The target is a PqqD family protein from Acholeplasma: MKLKKDYILKTVAGEHIVVPIGVEATKFHGMITLNETGKFLFENLKEETTEEILIMKLLESYDVTPSRAKTDVDKFLGLLKKHNLFDN

The starting design is a 94-residue minibinder: NKKKDKKYRKLIDLLLFLIENYEDLDIDEFFEKLEKILPDFNKDDPYVKILFKVLYSVLQEKLDEAEKEGNEEEAKIYRKRLKRISEIYKQLRQ

The binder's first and third helices meet a set of target strands carrying Lys10, Val12, Glu15, Ile17 and Thr33, and a loop bearing Phe28 and Met31. The site thus mixes hydrophobic side chains with charged and polar ones.

Each round mutates the baseline, the best binder so far. All structures and binding effects here come from computation rather than experiment.

## Round 1: Positions 22 and 47

What does Tyr22Ile + Tyr47Val do? Predicted affinity decreases sharply, and the baseline stays. Binder Tyr22 touches target Val12, while binder Tyr47 meets target Met31 and hydrogen-bonds to the backbone of Phe28 and Gly30. Valine's side chain cannot make those bonds, a plausible cost, though the variant has no reliable pose to inspect.

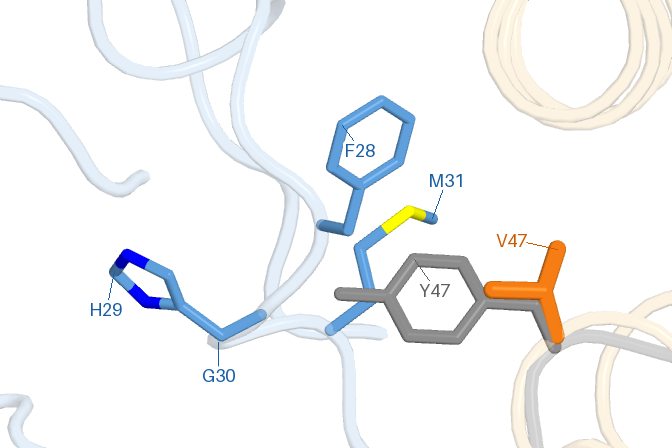
Tyr47Val is overlaid on the earlier pose near target Phe28 and Met31, with the old side chain gray, the new one orange and target residues blue. Throughout, dashed lines are the polar contacts of just the one model drawn; only those that persist from model to model count as bonds in the text.

## Round 2: Positions 5, 16 and 19

How does Asp5Glu + Leu16Arg + Ile19Thr fare? It is predicted to be very damaging and is dropped. In the baseline's first helix, Asp5 touches target Phe28, Leu16 grazes target Val19 and Met31, and Ile19 rests against target Lys10, Val12 and Ile17. Added charge and polarity may suit this greasy surface poorly, but the new contacts are uncertain.

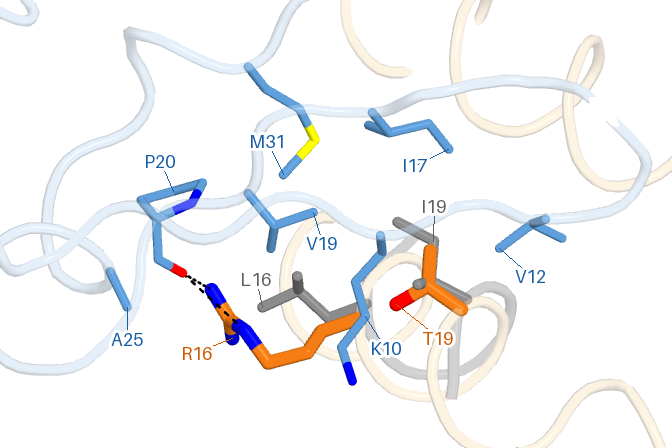
Ile19Thr and Leu16Arg appear with target Val12, Ile17, Val19 and Met31.

## Round 3: Positions 12 and 16

What about Ile12Tyr + Leu16Met? Predicted affinity increases, making this the baseline. Where binder Ile12 touches target Phe28, tyrosine reaches target Pro20, Ala25 and Met31 and hydrogen-bonds to Pro20's backbone. Binder Met16 settles against target Val19, which leucine only brushes. Together these gains seem to outweigh binder Tyr47's lost bond to target Phe28.

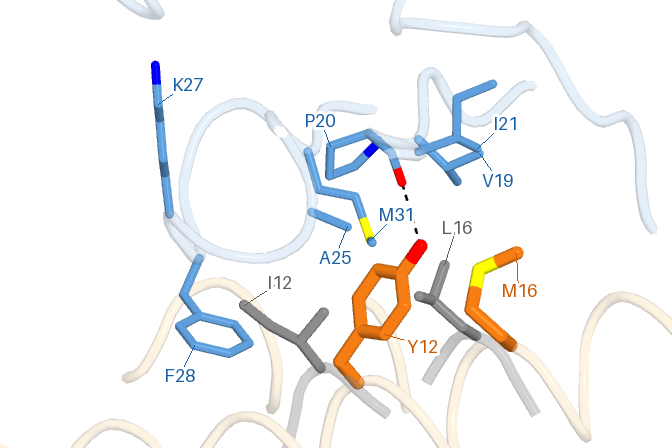
Ile12Tyr and Leu16Met are shown with target Val19, Pro20, Ala25 and Met31.

## Round 4: Positions 24 and 31

Does Asp24Asn + Phe31Leu change anything? It is predicted to be tolerated, with no clear gain, so the baseline stays. Neither binder position, one in a loop and one in the second helix, keeps steady contact with the target before or after.

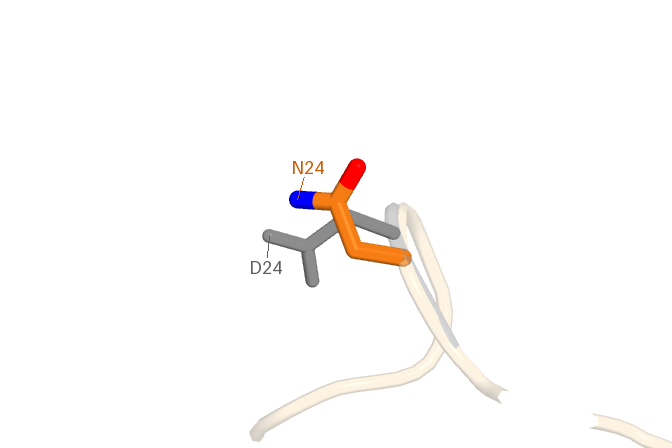
Asp24Asn is shown with no target residue close enough to draw.

## Round 5: Positions 8 and 19

What follows from Tyr8Leu + Ile19Asp? Predicted affinity decreases steeply, and both are discarded. Binder Tyr8 leans on target Phe28, and leucine offers less surface. Aspartate at 19 would put a charge beside the target's hydrophobic Val12 and Ile17. Either could hurt, but the variant cannot be placed with confidence.

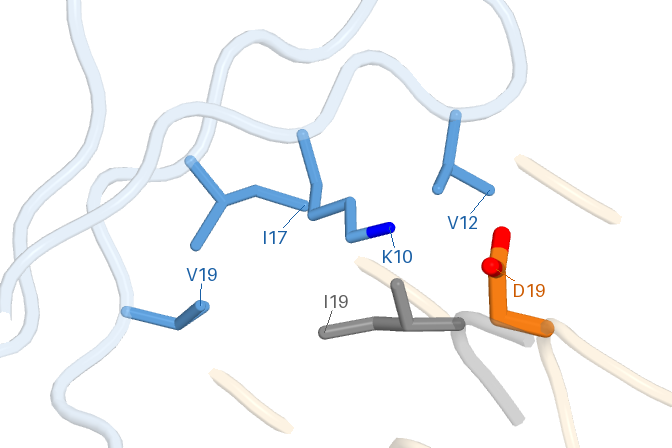
Ile19Asp is overlaid on the earlier pose near target Lys10, Val12 and Ile17.

## Round 6: Positions 22, 46 and 61

How about Tyr22His + Pro46Gln + Glu61Gln? The trio is predicted to be advantageous and is carried forward. Binder positions 22 and 61 still touch target Val12 and Ala13, respectively. In the third helix, Pro46 has no lasting contact, whereas Gln46 hydrogen-bonds to the target's Met31 backbone and meets its His83. That may contribute, though no mutation is tested alone.

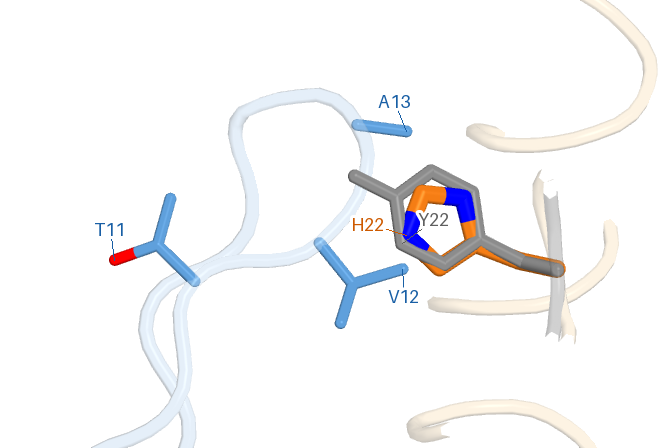
Tyr22His sits beside target Thr11, Val12 and Ala13.

## Round 7: Positions 8 and 15

Where does Tyr8Met + Leu15Ile lead? Predicted affinity increases, and the pair joins the baseline. Binder position 8 still touches target Phe28, and 15 still touches target Met31, while binder Tyr12 gains contact with Phe28. The reshaped hydrophobic face may fit the target loop more closely.

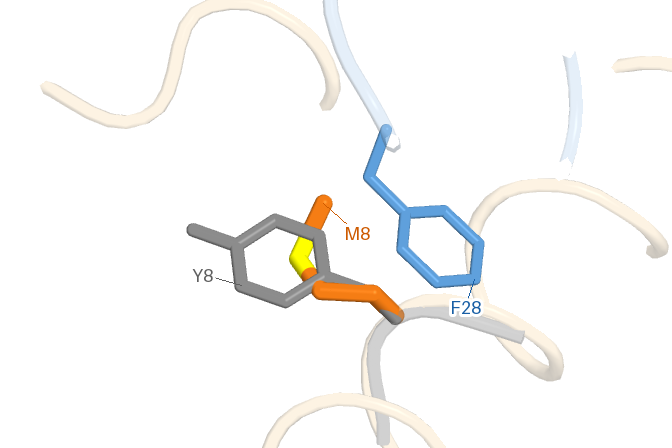
Tyr8Met is shown with target Phe28.

## Round 8: Positions 47, 57 and 58

What comes of Tyr47Asp + Ser57Ala + Val58Thr? The set is predicted to be damaging and is dropped. Binder Tyr47 lies against target Phe28, His29 and Met31, bonding to His29's backbone. Aspartate instead touches target Phe28 and Gly30 and bonds to Met31's backbone. Binder Ala57 loses serine's hydrogen bond to target Glu15, while position 58 remains peripheral. Other contacts shift too, so the cost may be shared.

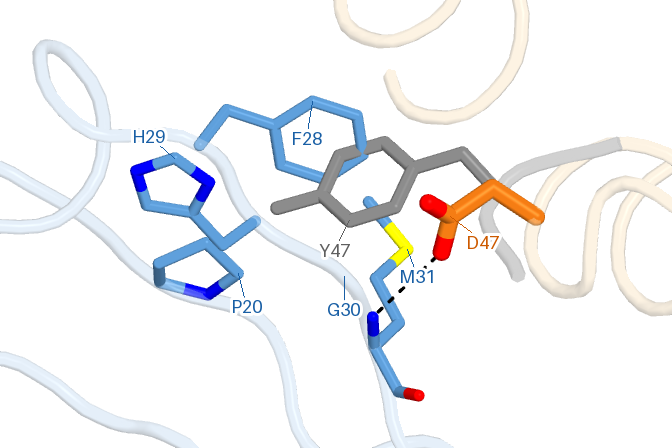
Tyr47Asp appears with target Phe28, His29, Gly30 and Met31.

## Round 9: Positions 5, 22 and 53

What does Asp5Met + His22Val + Lys53Tyr bring? A large decrease in predicted affinity leaves the baseline in place. Binder positions 5 and 22 keep their partners. At 53, tyrosine hydrogen-bonds to target Glu15 but gives up lysine's salt bridge to it and hydrogen bond to target Thr33. The missing charge is a likely factor, although binder Tyr47 also loses its backbone bond.

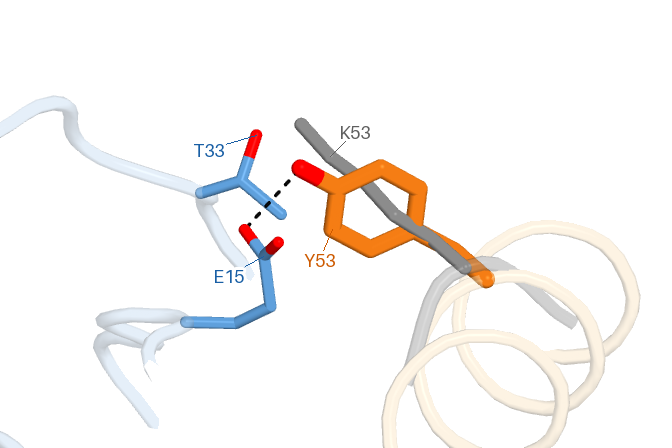
Lys53Tyr is drawn with target Glu15 and Thr33.

## Round 10: Positions 12 and 61

How does Tyr12Trp + Gln61Gly compare? Predicted affinity decreases, so neither is kept. Tryptophan still meets target Pro20, Phe28 and Met31, but loses tyrosine's bond to the Pro20 backbone. Glycine gives up contact with target Ala13 and may also loosen the binder's third helix.

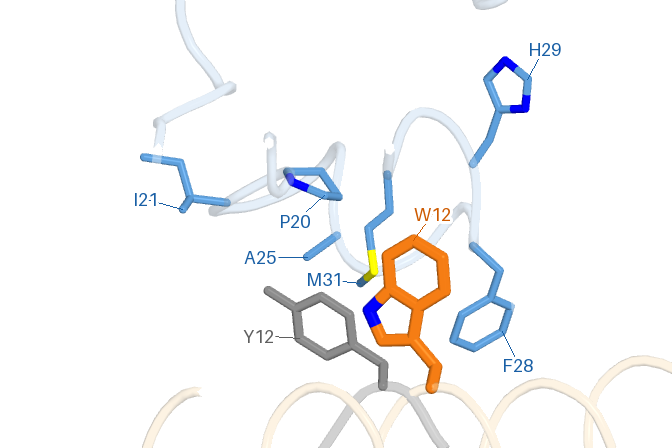
Tyr12Trp appears among target Pro20, Phe28, His29 and Met31.

## Round 11: Positions 8 and 12

And Met8Lys + Tyr12Ile? This pair is predicted to be severely damaging and is discarded. Lysine, like methionine, touches target Phe28, but brings a charge near its ring. Isoleucine retains only that same partner, losing target Pro20, Ala25 and Met31 along with the backbone bond. Its shorter reach probably contributes.

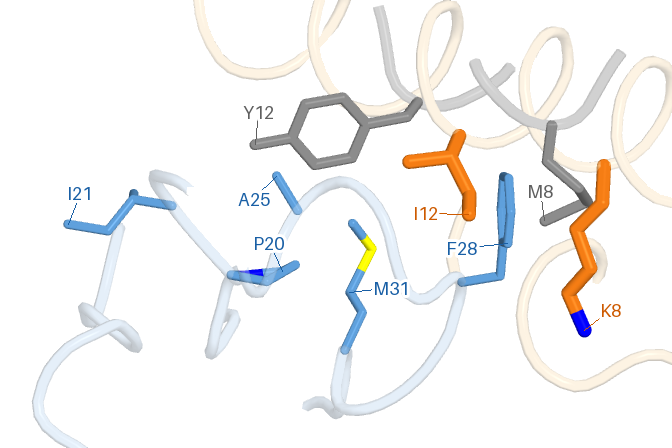
Tyr12Ile and Met8Lys are shown with target Pro20, Ala25, Phe28 and Met31.

## Round 12: Positions 5 and 47

What happens with Asp5Leu + Tyr47Trp? Predicted affinity decreases, and the baseline holds. Binder position 5 stays against target Phe28. Tryptophan adds contact with target Pro20 but loses the bond to target His29, and binder Tyr12 parts from Phe28. Extra bulk apparently does not compensate.

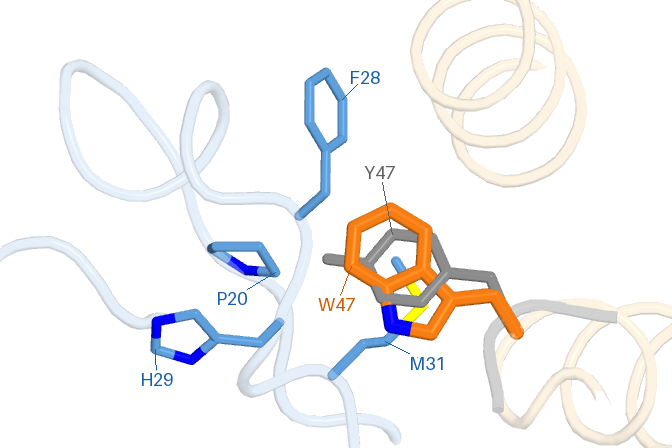
Tyr47Trp is drawn beside target Pro20, Phe28, His29 and Met31.

## Round 13: Positions 53 and 54

How does Lys53Arg + Val54Ile fare? Predicted affinity is about the same, and the baseline stays. Arginine preserves the salt bridge to target Glu15 and touches target Thr33 without lysine's hydrogen bond. Isoleucine covers target Val12 and Ile17 as valine does. Conserving charge and hydrophobicity seems sufficient here.

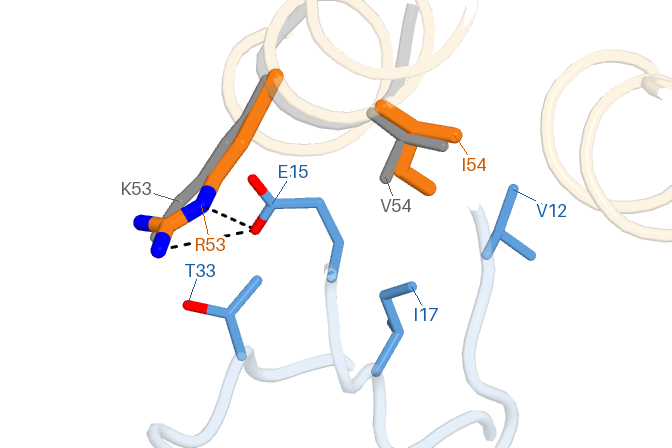
Lys53Arg and Val54Ile appear with target Val12, Glu15, Ile17 and Thr33.

## Round 14: Positions 5 and 19

Does Asp5Glu + Ile19Asn make a difference? It is predicted to be highly damaging and is dropped. Binder position 5 still touches target Phe28. Asparagine keeps isoleucine's contact with target Val12 but loses target Lys10, and its polar amide probably suits this hydrophobic patch poorly.

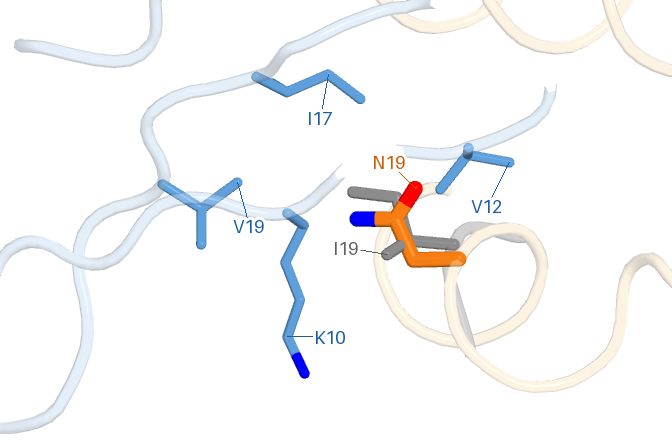
Ile19Asn is shown near target Lys10, Val12 and Ile17.

## Round 15: Positions 15 and 57

What is the effect of Ile15Val + Ser57Ala? Predicted affinity decreases, so both are left behind. Valine still touches target Met31, with a smaller side chain. Alanine stays against target Glu15 but lacks serine's hydrogen-bonding hydroxyl, and binder Tyr47 loses its bond to target His29. Any of these could matter.

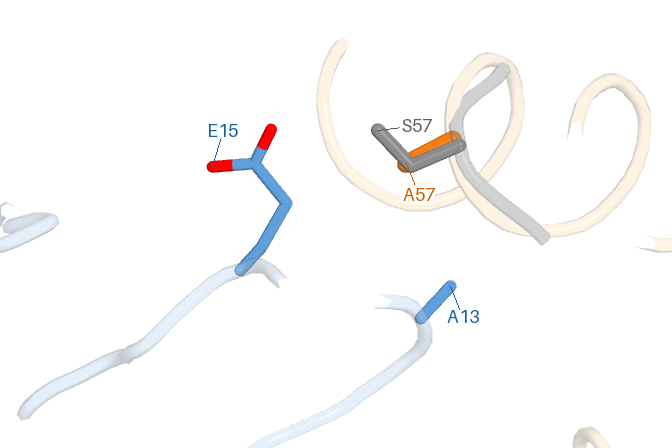
Ser57Ala is drawn with target Ala13 and Glu15.

## Round 16: Positions 19 and 47

What about Ile19Val + Tyr47Leu? Predicted affinity decreases greatly, and the baseline stands. Valine retains isoleucine's contacts with target Lys10 and Val12. Leucine keeps only target Met31, losing Phe28, His29 and the backbone bond. That points toward binder position 47, though shortening 19 may also cost something.

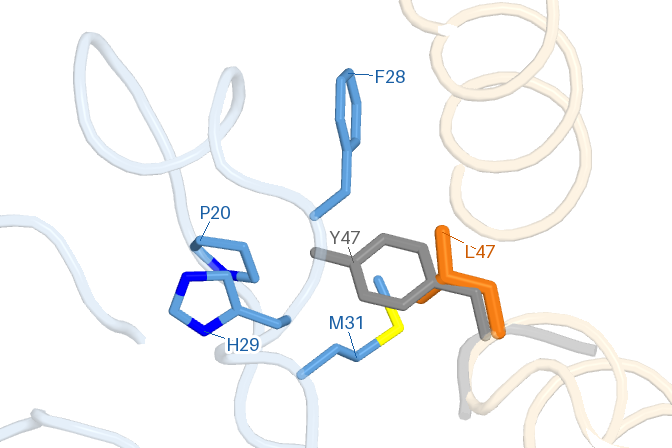
Tyr47Leu appears with target Phe28, His29 and Met31.

## What the target wants

The best design overall carries Tyr8Met + Ile12Tyr + Leu15Ile + Leu16Met + Tyr22His + Pro46Gln + Glu61Gln, with a confidently modelled interface and predicted affinity far above the start.

Its sequence is: NKKKDKKMRKLYDLIMFLIENHEDLDIDEFFEKLEKILPDFNKDDQYVKILFKVLYSVLQQKLDEAEKEGNEEEAKIYRKRLKRISEIYKQLRQ

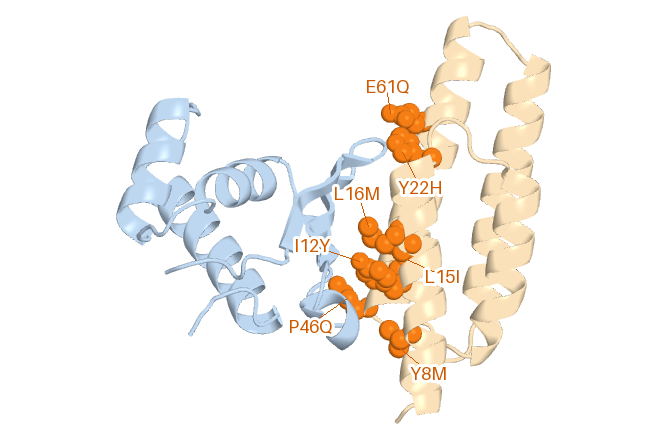
The final complex shows the target in pale blue and the binder in pale orange, with side chains that differ from the start as orange spheres.

The predictions favor tyrosines at binder positions 12 and 47, whose rings meet target Phe28 and Met31 and whose hydroxyls can bond to the target backbone at Pro20 and His29, respectively. Around them, binder Met8, Ile15 and Met16 supply hydrophobic surface, and Gln46 bonds to the target's Met31 backbone.

Along the strands, they favor isoleucine at binder position 19 and valine or isoleucine at 54, covering target Val12. Target Glu15 is best matched by lysine or arginine at binder position 53 and serine at 57.

Designs are predicted to fare worse when they make position 19 polar, replace either tyrosine (even with tryptophan), or remove the charge at 53 or the hydroxyl at 57. Since the mutations always come in groups, each of these preferences remains an inference.